# A nanobody for a PsbP C-terminal domain protein

Our target was a PsbP C-terminal domain-containing protein from Bacillota, or possibly a single domain of it.

Here is the target sequence: MSYLDEDFLKLKRREKYAKYSTLETGIYIKDELVEFEPRDIPELNINASLPKTFVRMPLSIAKIKYPSETRPQMIFTSLDTTVNFTFSVYPQDVPLDQVKRVAEQMKAMLKKVNPANIFYDLQAEVAENRALCWFNYKSYAIDDQIYTIMYLLAAEKGKILHGTFSCRFDSMNEWNRAAIQVIQSVKVMDT

The starting binder was this 122-residue nanobody: QLQLVESGGGLVQAGGSLRLSCTASGFSLLMGWFRQGPGKEREFVASIILFVGKTYYADSVKGRFTISRDNAKNTLYLQMNSLKSEDTAVYYCATQPDVVDDDTDPDEYAYWGKGTRVTVSS

Structure prediction before any mutation:
Amino acid sequence: MSYLDEDFLKLKRREKYAKYSTLETGIYIKDELVEFEPRDIPELNINASLPKTFVRMPLSIAKIKYPSETRPQMIFTSLDTTVNFTFSVYPQDVPLDQVKRVAEQMKAMLKKVNPANIFYDLQAEVAENRALCWFNYKSYAIDDQIYTIMYLLAAEKGKILHGTFSCRFDSMNEWNRAAIQVIQSVKVMDT
Amino acid sequence: QLQLVESGGGLVQAGGSLRLSCTASGFSLLMGWFRQGPGKEREFVASIILFVGKTYYADSVKGRFTISRDNAKNTLYLQMNSLKSEDTAVYYCATQPDVVDDDTDPDEYAYWGKGTRVTVSS
């Protein structure tokens, strides 16, 4: 294979990955196309677009991975349990214009409780009937480093949704775009 | 304006148990229980940080009391077991929306309930 053939193949890979950059097209993660589908979560009255291969985490595994009594209400996981999306709904009435402030306080408390956490970004996305705020950070577990995106979502007159995305830190760059889009896809079902 | 309503106080014999509840009308990240016994200053009992789930207890109640929160109901609980006469007090629920340095300091808490009386008889 000539040097021109190698450059052409690299360009073709770039073009392919650029075409597959949304939940609708699927997204390449570690050179594998991950396809997404809407998932109803009727226990929480929400819908989210999740990877087709993700399953609800069995309770026995959830007790190990999330040992706190504040364990997430719903956990979807990869088959090896290393990539996780969590969802919890609370009946508190949080005004849309307060969602960012509450998320900022959550971040500050996480920093106080665990000063080794390294925080990167905080983004607020406010619409007429919806407010989303998420932030991301690195944390340390026994023999591992974890990348987490924590989010709050409020819809008009309703519940507040809290959840996380997590993966091993060395997978952050591969998962980050998809994880943010999954979080942005979350809908509170009104009817 | 955040409102806090305590319930579950009453008369109980030493060695007995009670469960206190506090229902909040708003969202707050730090919640705690304090108490004031006859002729005493208000003292810290227990605290919990929402979502993170970290709990702290005063030494005098550790092992006997358990703080918990039902996130779905926005309700804070204090399970009190092996009650002693020195546990007799008015118990207060308190919350703070902002980050604090010392969650055992009552001056760090912004909102307070009216209290519920617990009497432990011998």

The site on the target combined a helical stretch from Arg101 to Val113, strand residues including Tyr90, Met150, Ile160 and His162, and a loop from Pro91 to Val94. Residue numbers run sequentially along each chain, with no antibody numbering scheme.

Nothing was measured at the bench; all structures and effects on binding were computed. Each candidate added mutations to the working design, meaning the best binder so far. At the outset, the nanobody had no reliable predicted position on the target.

## The binder's three loops

We begin with leucine 30 to isoleucine, in the binder's first loop, where no contacts could be assigned. This mutation was predicted to leave binding about as it was. The candidate had no dependable placement either, so the starting sequence remained the working design.

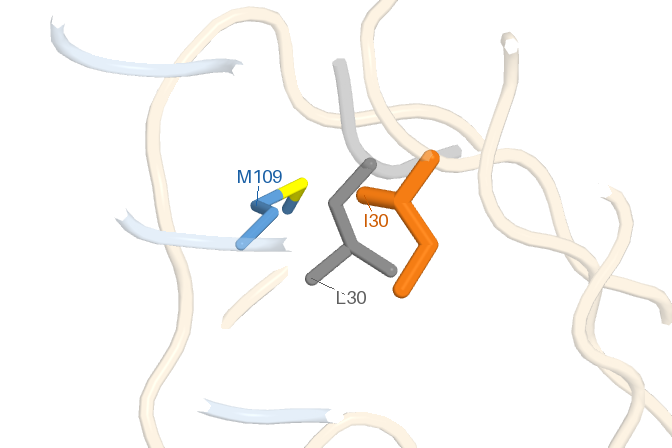
Binder leucine 30 to isoleucine beside target Met109, with the old side chain in gray, the new one in orange and the target residue in blue. Only one of the repeated predictions is pictured each time, with dashes for its possible hydrogen bonds; the text counts only contacts that most of the models share.

Next came aspartate 102 to asparagine, in the third loop, again with no known partner. In this mutant, predicted binding was essentially unchanged. Removing the charge gave no interface to interpret, and the mutation was dropped.

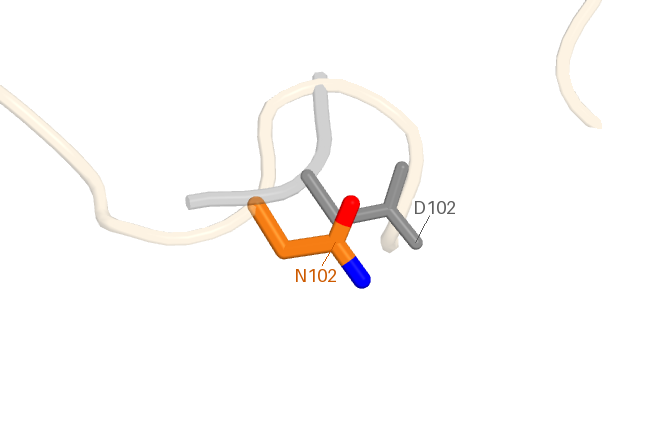
Binder aspartate 102 to asparagine, with no target residue near enough to draw.

The next candidate paired valine 52 to isoleucine, in the second loop, with valine 99 to alanine, in the third. Neither valine had assignable contacts. The computed verdict was stabilizing for binding, and this became the working design. The nanobody now had a defined position: Ile52 rested against target Met109 and Leu110, and the backbone of Ala99 hydrogen-bonded to target Gln105. Perhaps the longer side chain reached a hydrophobic patch while the shorter one let the backbone approach the helix, but neither mutation could be credited alone.

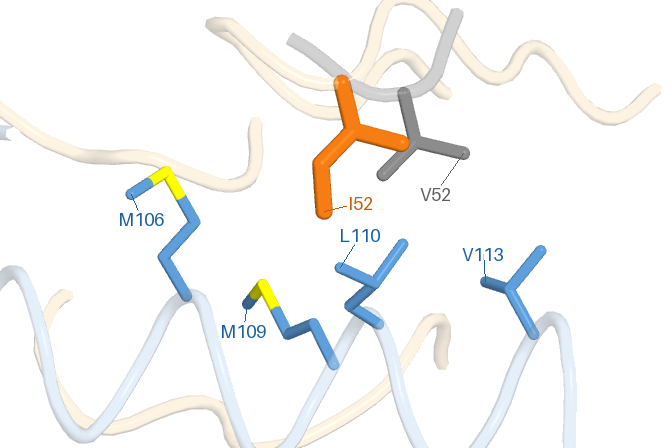
Binder valine 52 to isoleucine, with target Met106, Met109, Leu110 and Val113.

## Between the target's helix and strands

Binder Phe51 lay against target Tyr90, Met106, Leu152 and His162, while Ile52 met Met109 and Leu110. One candidate changed both: phenylalanine 51 to isoleucine, and isoleucine 52 back to valine. These mutations were predicted to weaken binding greatly and were discarded. The nanobody could no longer be placed reliably. Isoleucine probably could not span helix and strands as the broad aromatic ring had, although shortening residue 52 may also have contributed.

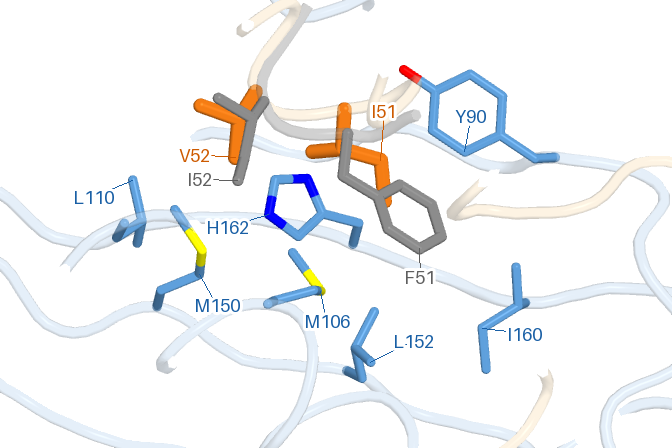
Binder phenylalanine 51 to isoleucine and isoleucine 52 to valine, among target residues including Tyr90, Met106, Leu110 and His162.

Then came valine 100 to methionine, where the valine sat against target Ala108. Predicted binding was sharply diminished, and again no trustworthy complex emerged. A long, flexible side chain may have been hard to accommodate so close to the helix. Valine stayed.

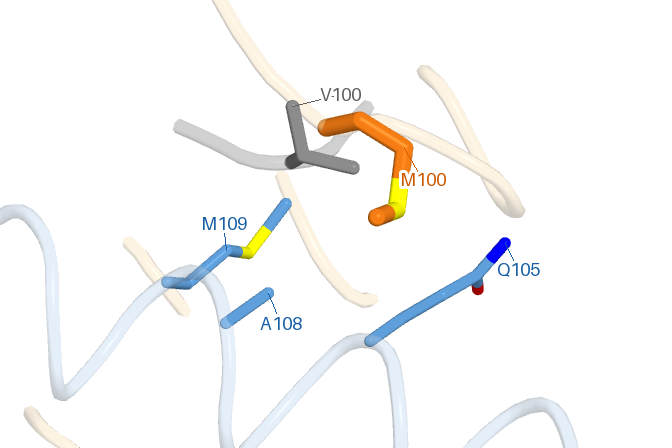
Binder valine 100 to methionine, with target Gln105, Ala108 and Met109.

## Around target Tyr90 and Gln92, and the periphery

The next candidate combined leucine 50 to valine with glutamine 96 to threonine. Leu50 had packed against target Tyr90, while Gln96 only grazed target Gln105. The pair was computed to be stabilizing for binding, and both mutations entered the working design. Val50 lightly touched target Tyr90 and Gln92, and Thr96 had no lasting contact. Elsewhere, binder Ser28 gained a backbone hydrogen bond to target Gln92, while Ile52 lost its packing against target Met109. The benefit may therefore have come from the loops settling differently.

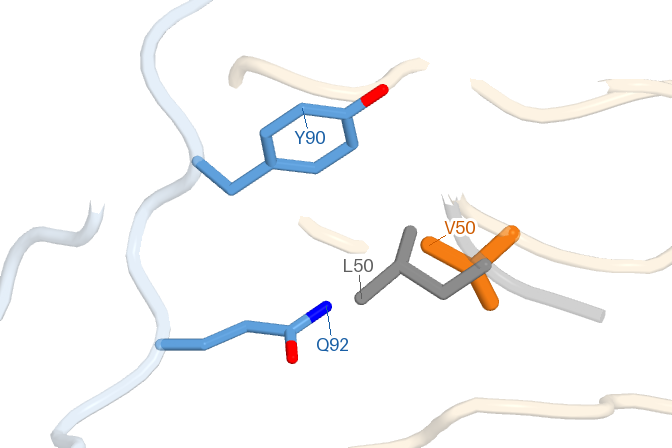
Binder leucine 50 to valine, with target Tyr90 and Gln92.

Glycine 26 to glutamate altered a residue that just brushed target Gln92. The mutation was predicted to weaken binding severely and was not kept. With no reliable placement, there were no contacts to explain why. The added bulk or negative charge may have disturbed the first loop.

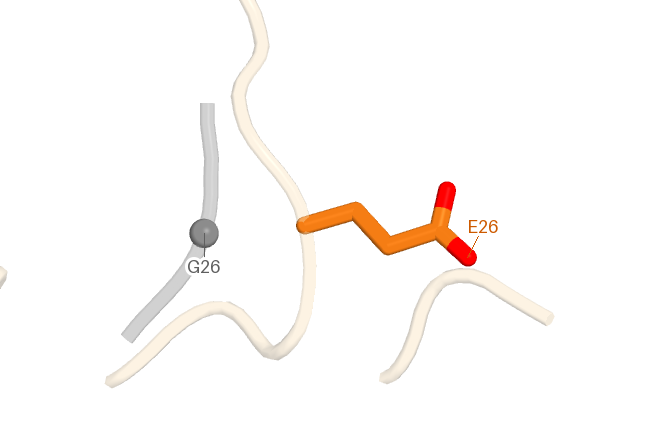
Binder glycine 26 to glutamate, with no target residue within drawing range.

Aspartate 103 to valine changed a residue with no persistent target contact. In this mutant, predicted binding was enhanced, and the valine was carried forward. It had no persistent contact either, so the interface offered no direct explanation. An effect on loop shape or overall charge was one possibility.

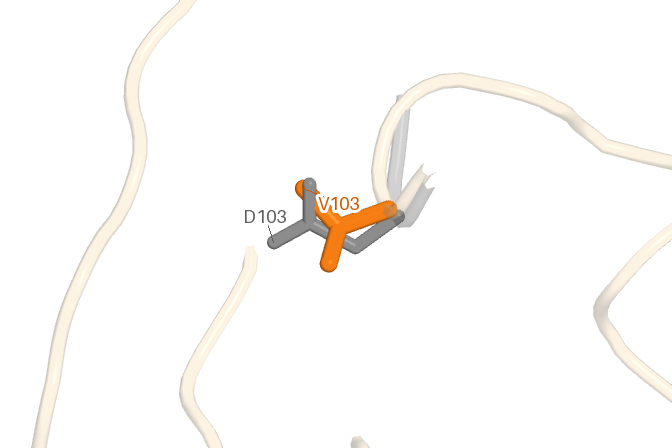
Binder aspartate 103 to valine, with no target residue close enough to show.

Serine 28 to threonine then came together with valine 50 back to leucine. Ser28 had its backbone hydrogen bond to target Gln92, and Val50 skimmed target Tyr90. The modelled verdict was roughly neutral for binding, so the working design stood. Thr28 only grazed Gln92, and Leu50 brushed Tyr90 and Gln92. Binder Leu29 also lost its packing against target Met109, and binder Asn71 its hydrogen bond to Tyr90. This edge of the interface seemed able to rearrange at little cost.

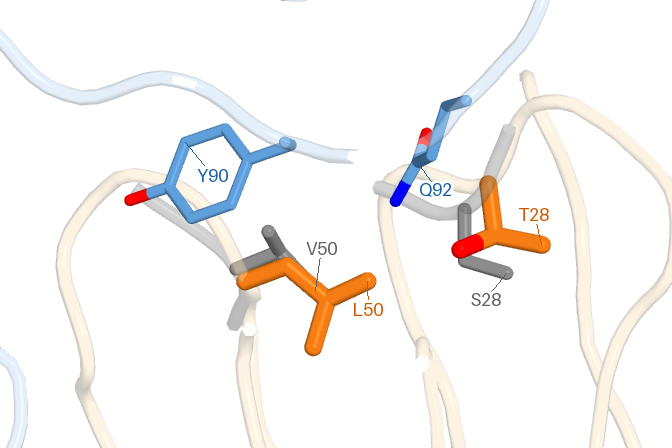
Binder serine 28 to threonine and valine 50 to leucine, with target Tyr90 and Gln92.

Aspartate 98 to asparagine removed the charge from a residue that formed a salt bridge with target Arg101. The mutation was predicted to leave binding much as it was, and aspartate was retained. Asn98 made only glancing contact with target Arg101 and Gln105. The bridge apparently added little, as often happens when water competes for the charges.

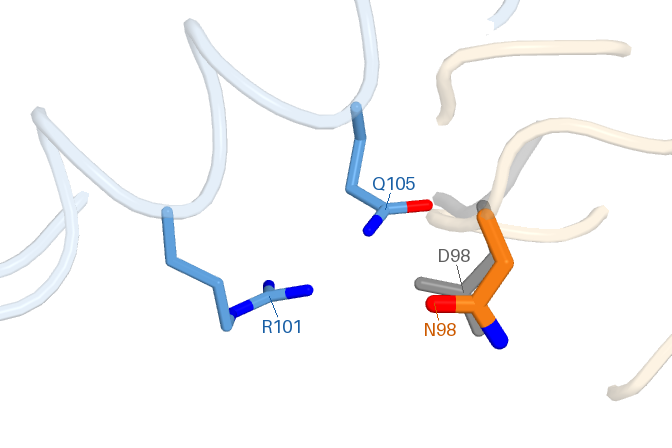
Binder aspartate 98 to asparagine, with target Arg101 and Gln105.

Glycine 26 to serine revisited the residue at the fringe of target Gln92. Predicted binding was broadly preserved, and the working design kept its glycine. Serine touched Gln92 just as lightly. Since a small neutral side chain was tolerated, the trouble with glutamate was more likely its size or charge than a strict need for glycine.

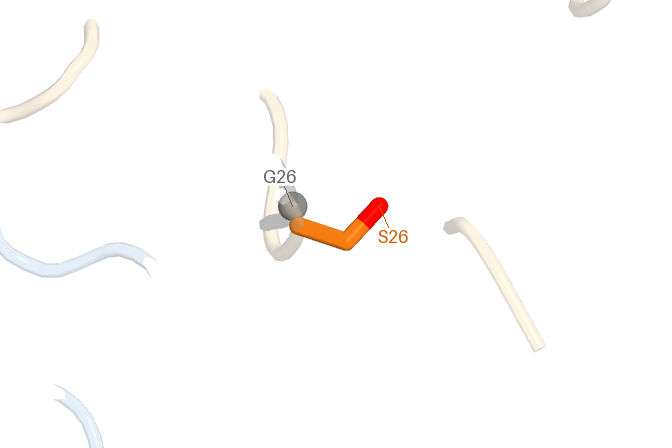
Binder glycine 26 to serine, with no target residue near enough to appear.

## Along the target's helix

Proline 97 to leucine replaced a residue in faint contact with target Gln105. The computed verdict was stabilizing for binding, and leucine joined the working design. Leu97 itself only brushed target Arg101, Val102 and Gln105. In the first loop, however, binder Phe27 gained packing against target Tyr90 and Met106, and Leu29 against target Val102. Meanwhile, binder Ser28 lost its hydrogen bond to Gln92, and Tyr90 lost both its packing with binder Phe51 and its hydrogen bond with binder Asn71. Releasing proline's backbone constraint may have allowed a better hydrophobic fit that outweighed those losses.

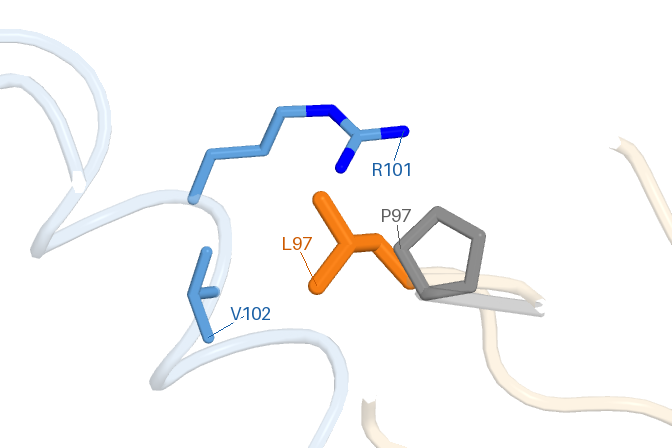
Binder proline 97 to leucine, with target Arg101 and Val102.

Another candidate joined leucine 30 to phenylalanine with alanine 99 to tryptophan. Leu30 had scarcely reached target Met109, whereas Ala99 nestled against Ala108 and Met109 and bonded through its backbone to Gln105. Predicted binding was greatly diminished, and both mutations were left behind.

Phe30 now packed against target Met109, while Trp99 kept the backbone bond but lay against target Lys112. Binder Phe27 traded target Val94 and Val102 for Leu152 and His162, binder Ile48 gained target Glu69, and binder Leu29 lost its packing against Gln105. The added bulk, at either position or both, probably displaced the loops from a closer fit.

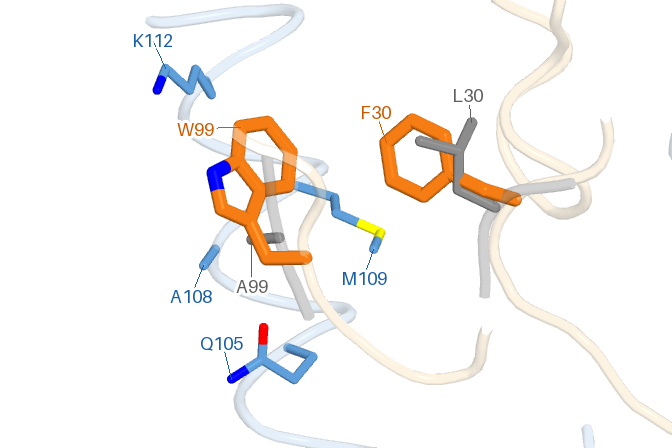
Binder alanine 99 to tryptophan and leucine 30 to phenylalanine, with target Gln105, Ala108, Met109 and Lys112.

Leucine 97 to phenylalanine was paired with aspartate 101 to glycine. Leu97 had its light contacts with target Arg101, Val102 and Gln105, and binder Asp101 formed a salt bridge with target Lys112. These mutations were predicted to weaken binding substantially and were not adopted. Phe97 grazed Arg101 and Gln105, and Gly101 hardly reached Lys112. Packing was also lost between binder Leu29 and target Val102, and between binder Phe51 and target Met109. The missing charge, a looser backbone or the larger ring could each have been responsible.

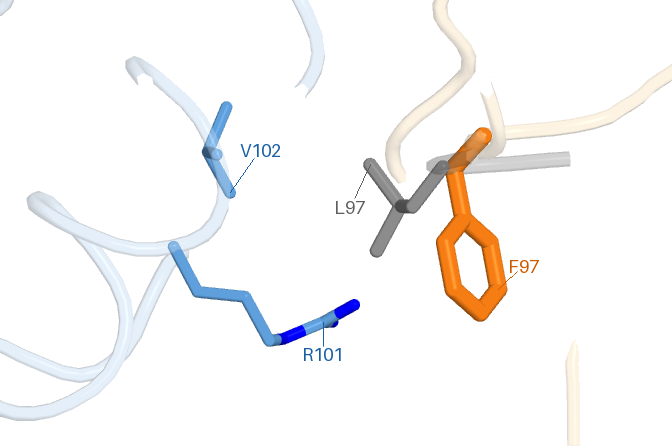
Binder leucine 97 to phenylalanine, with target Arg101 and Val102.

Leucine 29 to phenylalanine came with tyrosine 56 to alanine. Leu29 had rested on target Val102, Gln105 and Met106, while Tyr56 just touched target Val113. The modelled verdict was strongly destabilizing for binding, and neither mutation was kept. Phe29 sat against target Gln105, Met106 and Met109, and Ala56 had no lasting contact.

Binder Phe27 exchanged target Val94 for Leu152, and binder Ile52 and Val100 gained packing against target Val113 and Met109, respectively. Binder Val50, however, lost its packing against Tyr90, as did Phe51 against Met109. The larger ring may have shifted the whole interface, though losing the tyrosine could also have mattered.

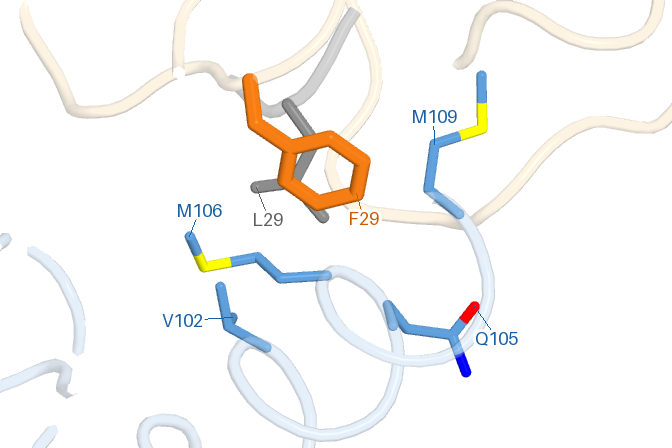
Binder leucine 29 to phenylalanine, with target Val102, Gln105, Met106 and Met109.

## The interface as a whole

The best design overall was the one that acquired proline 97 to leucine. It also carried leucine 50 to valine, valine 52 to isoleucine, glutamine 96 to threonine, valine 99 to alanine and aspartate 103 to valine. Its predicted binding was far better than that of the starting nanobody, and its interface was modelled with confidence.

Here is its sequence: QLQLVESGGGLVQAGGSLRLSCTASGFSLLMGWFRQGPGKEREFVASIIVFIGKTYYADSVKGRFTISRDNAKNTLYLQMNSLKSEDTAVYYCATTLDAVDDVTDPDEYAYWGKGTRVTVSS

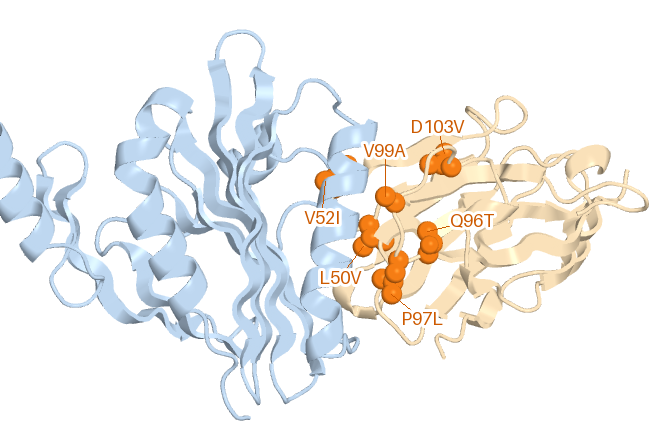
The final complex, with the target in pale blue, the binder in pale orange and the side chains that differ from the start as orange spheres.

So what did this target want? The predictions favored hydrophobic coverage of its helix and neighboring strands, built around two aromatic binder residues. Phe27 met target Tyr90, Val94, Val102, Met106 and Ile160, while Phe51 met target Met106, Met109, Leu110, Met150 and His162. The binder's aliphatic Leu29, Ile49, Val50 and Ile52 filled in around them.

In the binder's third loop, the predictions favored leucine over proline at 97, a small Ala99 with its backbone bonded to target Gln105, a compact Val100 and, for reasons the contacts did not reveal, valine at 103. Binder Asp98 and Asp101 paired with target Arg101 and Lys112. The first bridge appeared dispensable, while the second seemed prudent to keep, although its removal was never tested alone.

The predictions argued against glutamate at binder position 26 and methionine at 100. With less certainty, because those mutations came in pairs, they also argued against removing the ring at 51 or adding large rings at 29, 30, 97 and 99.